# A helical minibinder for Microsporidia RPN12

Let's begin with a glutamate. It sits near the end of a target helix, and our starting binder reaches it from two helices of its own, by a backbone hydrogen bond and a salt bridge. The target is the 26S proteasome regulatory subunit RPN12 from Microsporidia, and the binder has 82 residues.

Here is the target: MNKQLSEVESLCLSEIKKGNTKAVEMYFGPYVSYNPSTKNSAFIKAYILLYYLSEGKKKMFYTTIETVTPTELEDSCIKLVIEVDMCVSIGAVERLRNTVERNSIKEFDRFLRSILENQMKIMESPENSNEYSPWIESQEDKKAIENAIFIGRNSSANF

And here is the starting design: SIRAILMIWWLGKNLFEENDDVELMEEIYDKFDDALDEMEERMKKAGLKEDSPRFKILQFAMKEMEEAFEKYLKEQKEKEEN

Predicted complex (target, then binder):
């Protein structure tokens, strides 16, 4: 068990260093099947999550984020994914730009720049601007989130 | 869903740090707390165990939000005393 997880984890890390995203994605399925929560799992999950955001693969992003463990939420890589996802969701383009420009993890740069570029194109097209996707299962969750987004936009210039 | 939990948590933490209207922030906190409580009730009703990753993330978010709000209230009281 641990030996097989370690081997797949090493393959994921190796392909990330090469920039071979399709290979990473291919190994990622078996990888998450082990329910990993290792010192590298947050980085690997963040890589794939940012890839899915950059490609607009919302269903894959939502499915993959469900694999994140409580320990991994404390990792800076996962915090970065959450920040980027939330900035995209509420249309905080300037906050997103600052986050992308401050990024020190070179393996994420391509995805982060693509996410920012896509968001800037949405801002230039009013018909696509600021629409929140209703992926949420309950109306109470949707209402609470919509209220929070409205309040955030009206109460802070830093959003 | 985990994403919905994280969104409420993220929004709450960022709102409390940037607003001086304490009564408004108390109302918002109460709404976020109610939303998380309802999520917790739905998880229990669905038979989700308390040691599951999703339940633990919910409890993490609830605790983090309570702590952030308590810190916010303390900082606002200190501003009024100065």
């Amino acid at each position: 068990m641990n030996k097989q997880l370690s081997e797949v984890e090493s393959l994921c890390l190796s392909e990330i260093k090469k920039g071979n995203t399709k290979a990473v994605e291919m190994y990622f399925g078996p990888y998450v099947s082990y329910n990993p929560s290792t010192k590298n799992s947050a980085f690997i999950k963040a890589y794939i999550l940012l890839y899915y955001l950059s490609e607009g693969k919302k269903k894959m992003f939502y499915t993959t984020i469900e694999t994140v463990t409580p320990t991994e939420l404390e990792d800076s890589c996962i915090k970065l994914v959450i920040e980027v996802d939330m900035c995209v969701s509420i249309g905080a383009v300037e906050r997103l730009r600052n986050t992308v420009e401050r990024n020190s993890i070179k393996e994420f740069d391509r995805f982060l720049r693509s996410i920012l570029e896509n968001q800037m194109k949405i801002m230039e097209s009013p018909e696509n601007s600021n629409e929140y996707s209703p992926w949420i299962e309950s109306q109470e969750d949707k209402k609470a989130i919509e209220n929070a987004i409205f309040i955030g936009r009206n109460s802070s210039a830093n959003f | 869903s985990i994403r919905a939990i994280l969104m409420i948590w993220w929004l709450g933490k960022n709102l409390f740090e940037e607003n001086d209207d304490v009564e408004l922030m108390e109302e918002i906190y109460d709404k976020f707390d109610d939303a998380l409580d309802e999520m917790e009730e739905r998880m229990k009703k669905a038979g989700l165990k308390e040691d599951s990753p999703r339940f633990k993330i919910l409890q993490f978010a609830m605790k983090e939000m309570e702590e952030a709000f308590e810190k916010y209230l303390k900082e606002q009281k200190e501003k009024e005393e100065n």

Every structure and every shift in binding we discuss is computed, and none has been confirmed by measurement.

That glutamate is the target's E66. The binder's helix 1 runs from there across the target's M86 toward I151. Helix 2 lies near the target's D141 and A148, and helix 3 covers its P70 and L73. Each round makes an edit to the working design, meaning the best binder so far, and is judged against it.

## The tip of helix 1 and the rim of the site

We start with I2V, which leaves the predicted hold on the target as it was. The binder's I2, at the start of helix 1, rests against the target's E66 and hydrogen-bonds to it through the backbone. Valine does both, so the extra carbon of isoleucine seems dispensable. We keep I2.

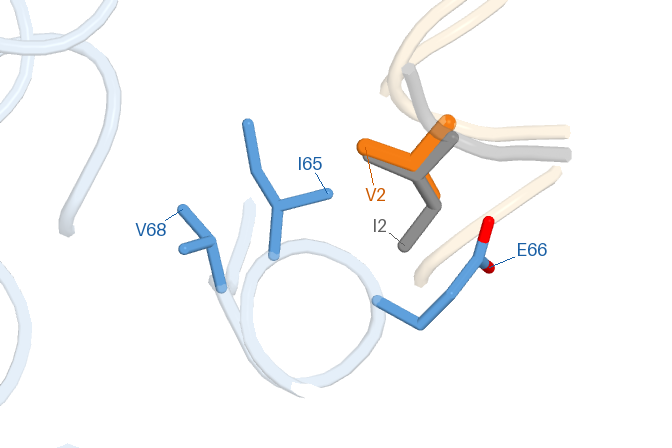
The I2V edit beside the target's I65, E66 and V68, with the old side chain gray, the new one orange and target residues blue. The close-ups each come from a single predicted structure, whose polar contacts are dashed; some don't hold up in repeat predictions, and the text doesn't count them.

With R42M, computed affinity declines from the working design. In helix 2, R42 forms a salt bridge with the target's D141. Uncharged methionine lies against the target's E140 instead, while the binder's K31 picks up the target's I151. Arginine plausibly suits this acidic edge better, and it stays.

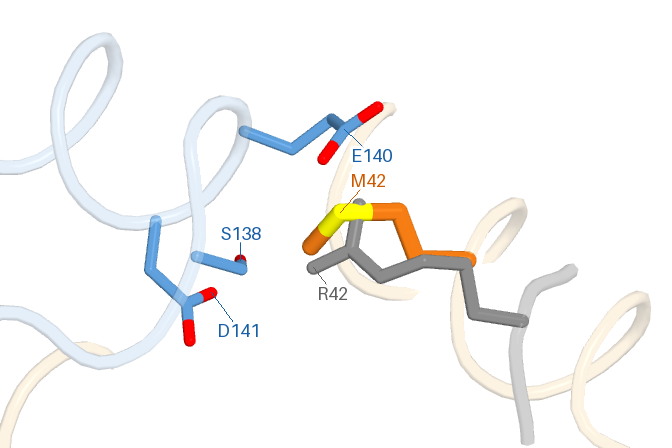
R42M with the target's S138, E140 and D141.

N19S gives a binder that is likely, by prediction, on par with the working design. N19, in the loop after helix 1, only grazes the target's S155, and serine finds no lasting partner. The binder's E18 gains contact with the target's A157, to no evident effect. We leave this edit behind.

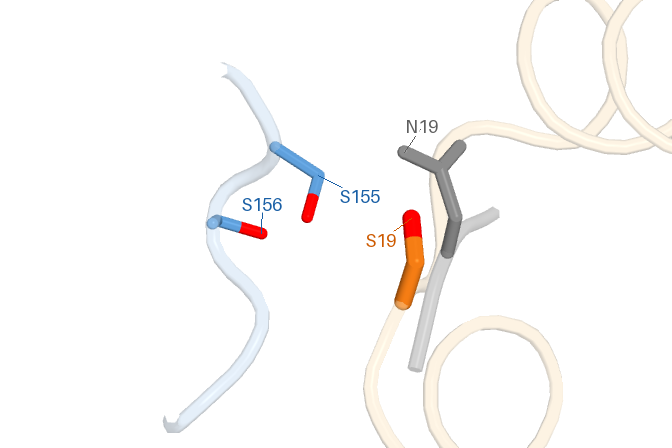
N19S near the target's S155 and S156.

## The L73 patch and the acidic edges

Now the binder is altered by F60W, and its modelled grip tightens. Position 60, in helix 3, lies on the target's L73 both before and after. With the partner unchanged, the contacts alone don't explain the gain, though a broader ring may cover the leucine more fully. F60W joins the working design.

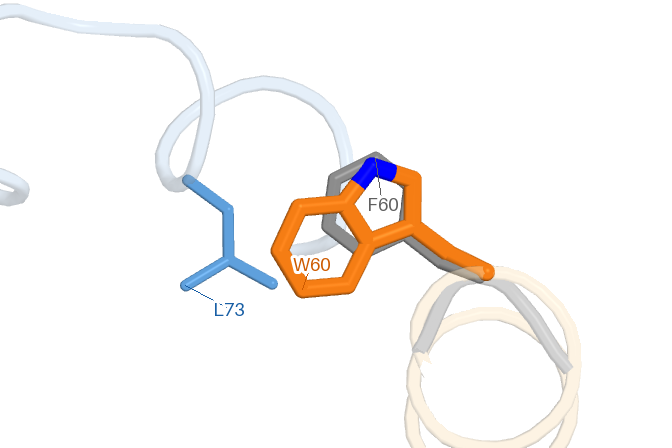
F60W against the target's L73.

Incorporating I2V on this new background is not expected to alter affinity. Valine keeps the backbone bond and the packing at the target's E66, and adds I65. The pose shifts, with the binder's F32 moving from the target's A148 to I145, among other changes. Either small branched residue appears to serve, and I2 remains.

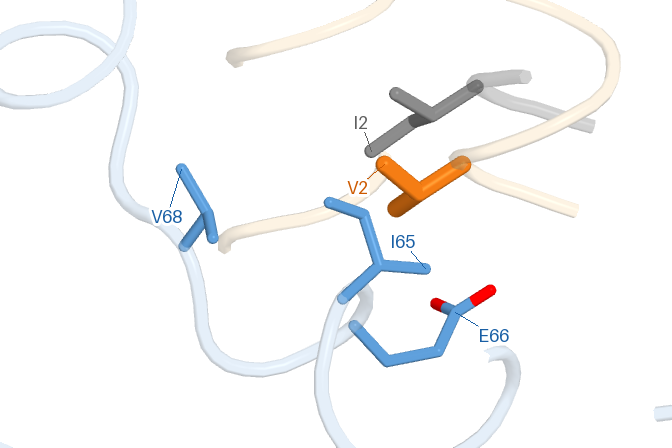
I2V with the target's I65, E66 and V68.

For the R42Y variant, the interface is predicted to bind worse. The salt bridge to the target's D141 disappears, and tyrosine leans on E140, just as methionine did. Packing against that glutamate seems a poor substitute for what arginine offers, so we hold on to R42.

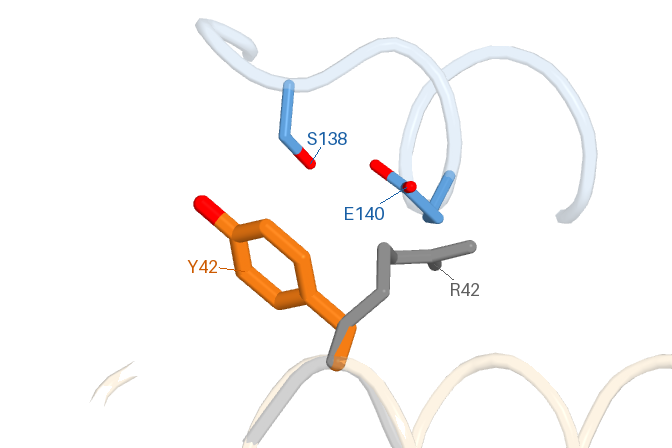
R42Y near the target's S138 and E140, with the old binder laid onto the new pose.

E38K leaves the computed hold about where it was. E38, in helix 2, only brushes the target's E140. You might expect a positive charge to help beside an acid, but lysine settles on no target residue, which may be why the reversal goes unrewarded. E38 stays.

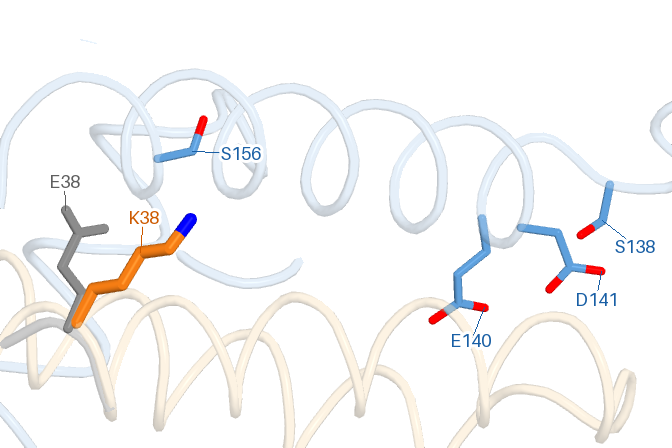
E38K with the target's S138, E140, D141 and S156.

## The hydrophobic centre and the loop beside E66

For W10S, the affinity prediction shows no real departure from the working design. W10, midway along helix 1, spreads over the target's I82, E83, M86, I90, R95 and F159, and hydrogen-bonds to E83. Serine retains only M86. Meanwhile the binder's M7 reaches the target's D85 and S89, and L11 reaches M86, so the neighbours may compensate. We keep the tryptophan, but notice that a well-connected residue can still be replaceable.

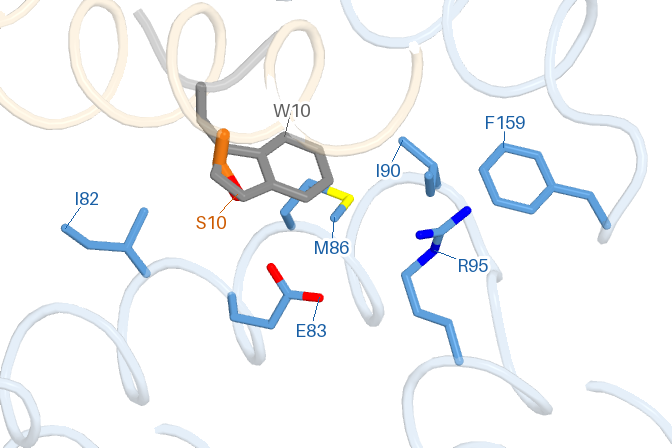
W10S among the target's I82, E83, M86, I90, R95 and F159.

L6I likewise yields a binder predicted to match the working design. L6, in helix 1, nestles among the target's I65, L73 and I82. Isoleucine lets go of I65 but holds the other two, and this greasy patch apparently accepts either shape. We continue with L6.

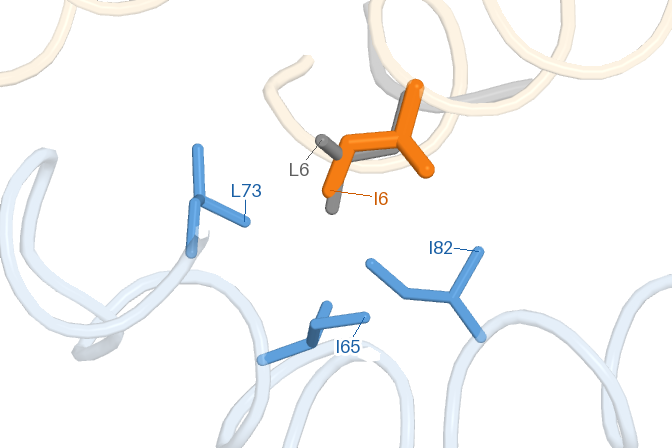
L6I with the target's I65, L73 and I82.

Next we alter the binder by P53N, and its predicted grip tightens greatly. Proline, at the start of helix 3, simply rests on the target's P70. Asparagine hydrogen-bonds to the backbone of the target's E66 and V68. Where a helix opens into a loop, backbone groups are often left without partners, and a short amide is well suited to meet them.

Elsewhere, the binder's L15 gains the target's I151, F32 gains I145, and E18 hydrogen-bonds to S156, so better overall seating may contribute too. P53N is carried forward alongside F60W.

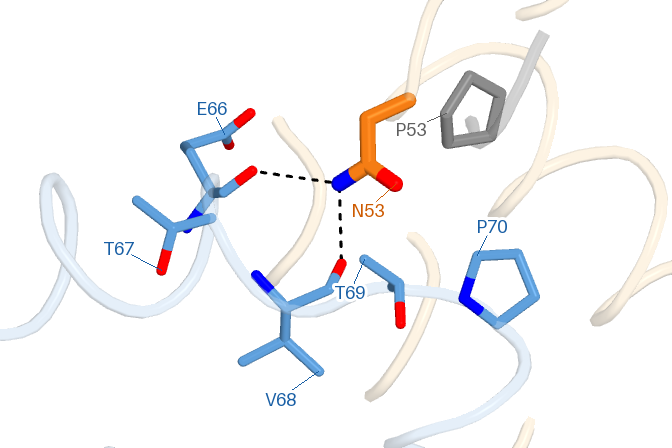
P53N beside the target's E66, T67, V68, T69 and P70.

Incorporating I2R is expected to reduce affinity sharply. Locally, arginine preserves isoleucine's contacts with the target's E66, adds a salt bridge to it, and hydrogen-bonds to the backbone of I65, E66 and V68. But the pose shifts: the binder's A4 and M7 leave the target's W135, and L11 leaves I145. Since valine was tolerated, my inference is that this long, charged side chain wins its bonds at the expense of the wider fit. I2 stays.

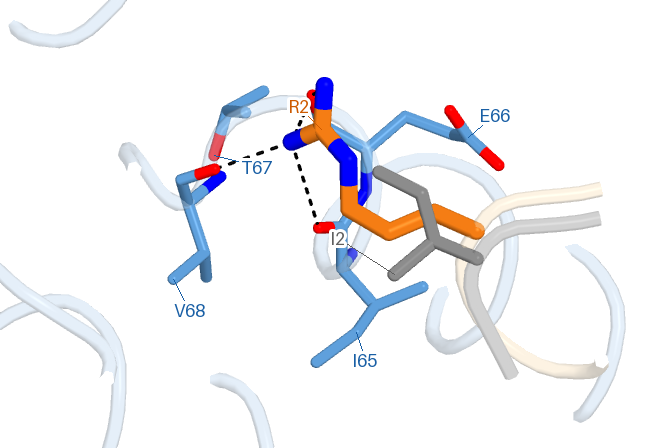
I2R with the target's I65, E66, T67 and V68.

## Along the target's helix from D141 to G152

We return to R42Y, now with N53 in place, and the interface is predicted to bind far worse. On this background R42 only skims the target's D141, and tyrosine has no stable contact. The pose moves, taking the binder's A4 and M7 off the target's W135, and W10 off F159. A lost salt bridge therefore can't be the whole story at position 42. Arginine may help seat the binder near this acidic edge even without one, and we retain it.

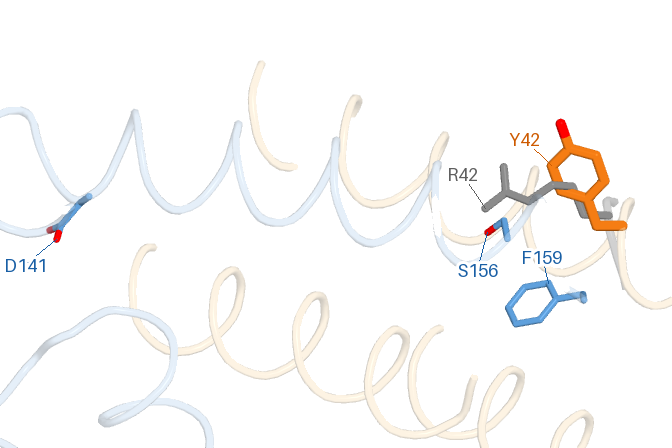
R42Y with the target's D141, S156 and F159.

L15A leaves the modelled hold looser. L15, late in helix 1, lies against the target's A148 and I151, whereas alanine makes only glancing contact with S155, A157 and F159. The pose shifts, and packing on the target's W135 and I145 is lost as well. The leucine's nonpolar bulk probably steadies this end of the helix, so it stays.

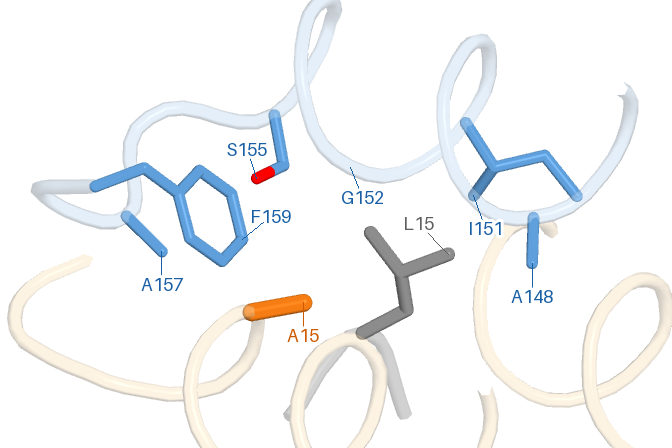
L15A with the target's A148, I151, G152, S155, A157 and F159.

With L11V, predicted affinity falls below that of the working design. L11, in helix 1, touches the target's I145 and F159. The shorter valine keeps F159 but trades I145 for A148. The binder's S1 gains hydrogen bonds to the target's E137 and D141, and A4 meets I145, but A4 and M7 lose W135. Leucine's reach seems to fit better, and valine is also less comfortable in a helix. We keep L11.

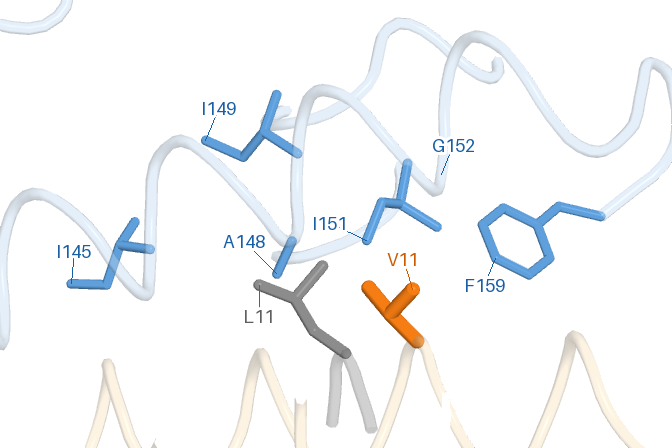
L11V with the target's I145, A148, I149, I151, G152 and F159.

A35E makes what the prediction suggests is a poorer binder. A35, in helix 2, sits against the target's D141, while glutamate finds no steady partner. The binder's W10 also loses the target's F159, and L11 loses I145. A larger, negative side chain is presumably unwelcome next to an aspartate. The alanine remains.

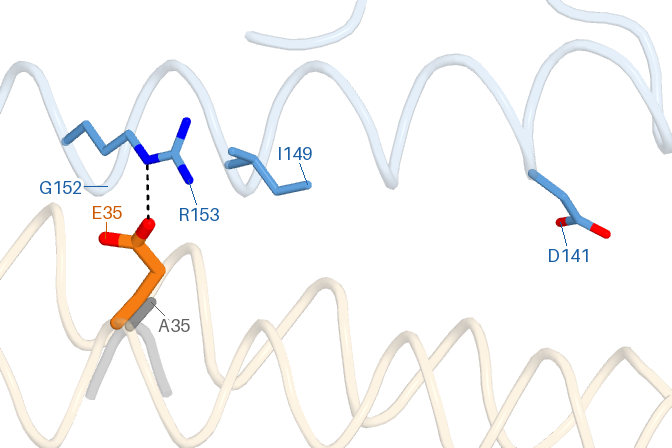
A35E with the target's D141, I149, G152 and R153.

When we alter the binder by L24K, its computed grip loosens. L24, early in helix 2, makes a hydrophobic contact with the target's I151, and lysine merely brushes N154 and S155. The binder's S1 and A4 find new contacts around the target's D141, but packing on W135 goes, as does that of L11 on I145. A charged tip is probably a poor match for the target's isoleucine. We stay with L24.

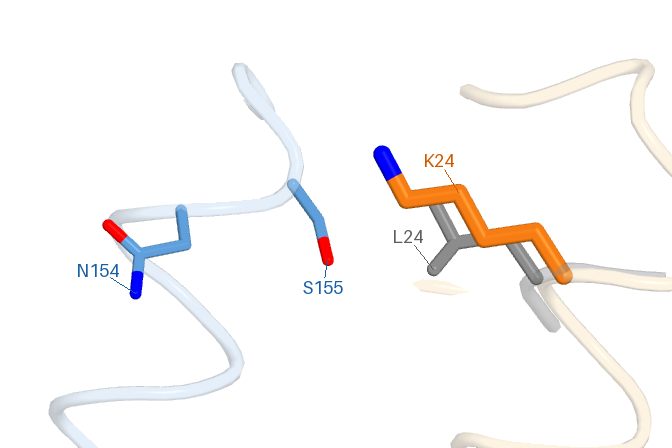
L24K near the target's N154 and S155, with the old binder laid onto the new pose.

## The P70 and L73 patch

Incorporating K56E is predicted to reduce affinity. K56, in helix 3, lies across the target's P70, which glutamate scarcely reaches. The binder's M7 and L15 pick up contacts, while A4 loses the target's W135 and L11 loses I145. Lysine's longer hydrocarbon stem may cover the proline better, and its charge may suit this acidic neighbourhood. K56 is retained.

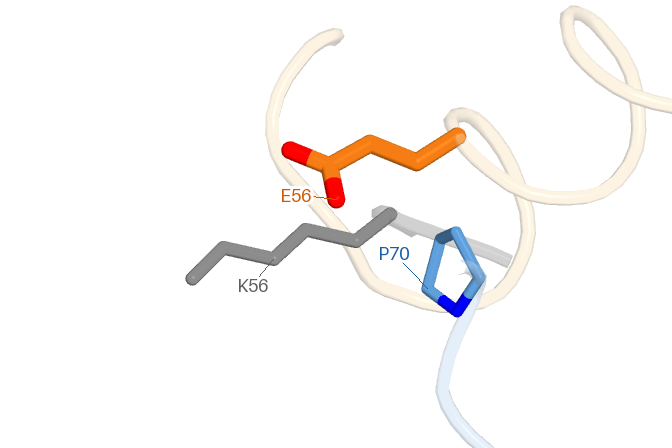
K56E beside the target's P70.

For the W60A variant, the modelled interface binds much worse. In the working design, W60 covers the target's L73 and also hydrogen-bonds to E74. Alanine maintains neither contact. The pose shifts, with the binder's A4 and M7 leaving the target's W135, and W9 leaving I82. Taken with the phenylalanine result, this suggests that a large ring anchors helix 3. We keep W60.

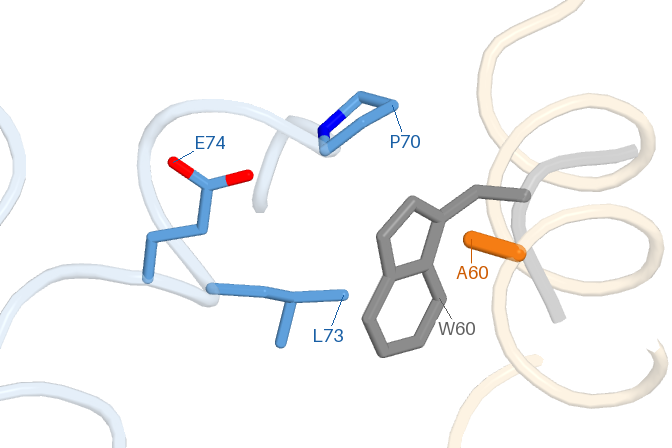
W60A with the target's P70, L73 and E74.

## What this target wants

The best design overall carries P53N/F60W. It is predicted to bind far better than the start, and its modelled interface is a confident one.

Here is its sequence: SIRAILMIWWLGKNLFEENDDVELMEEIYDKFDDALDEMEERMKKAGLKEDSNRFKILQWAMKEMEEAFEKYLKEQKEKEEN

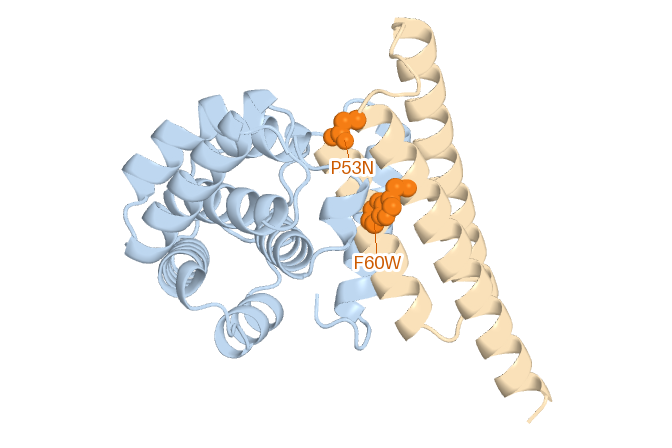
The whole final complex, with the target pale blue, the binder pale orange and the side chains that differ from the start as orange spheres.

On the binder's helix 3, the predictions favor asparagine at 53 to meet the backbone of the target's E66 and V68, tryptophan at 60 for L73 and E74, and lysine at 56 over P70. Along the target's I145, A148 and I151, they favor leucines at binder positions 11, 15 and 24. Facing the acidic E140 and D141, they prefer a small alanine at 35 and arginine at 42.

They leave some freedom too: isoleucine or valine at binder position 2, leucine or isoleucine at 6, and, each tried alone, serine at 10 or 19 and lysine at 38. The binder's R3 and R54 form modelled salt bridges with the target's D85 and E66, but their worth is untested.

The predictions argue against shrinking the binder's L11, L15 or W60, swapping R42 for methionine or tyrosine, and placing arginine at 2, lysine at 24, or glutamate at 35 or 56. Many of those edits also cost packing on the target's W135 or I145, so the models favor side chains that fit their own patch while leaving the rest of the binder seated.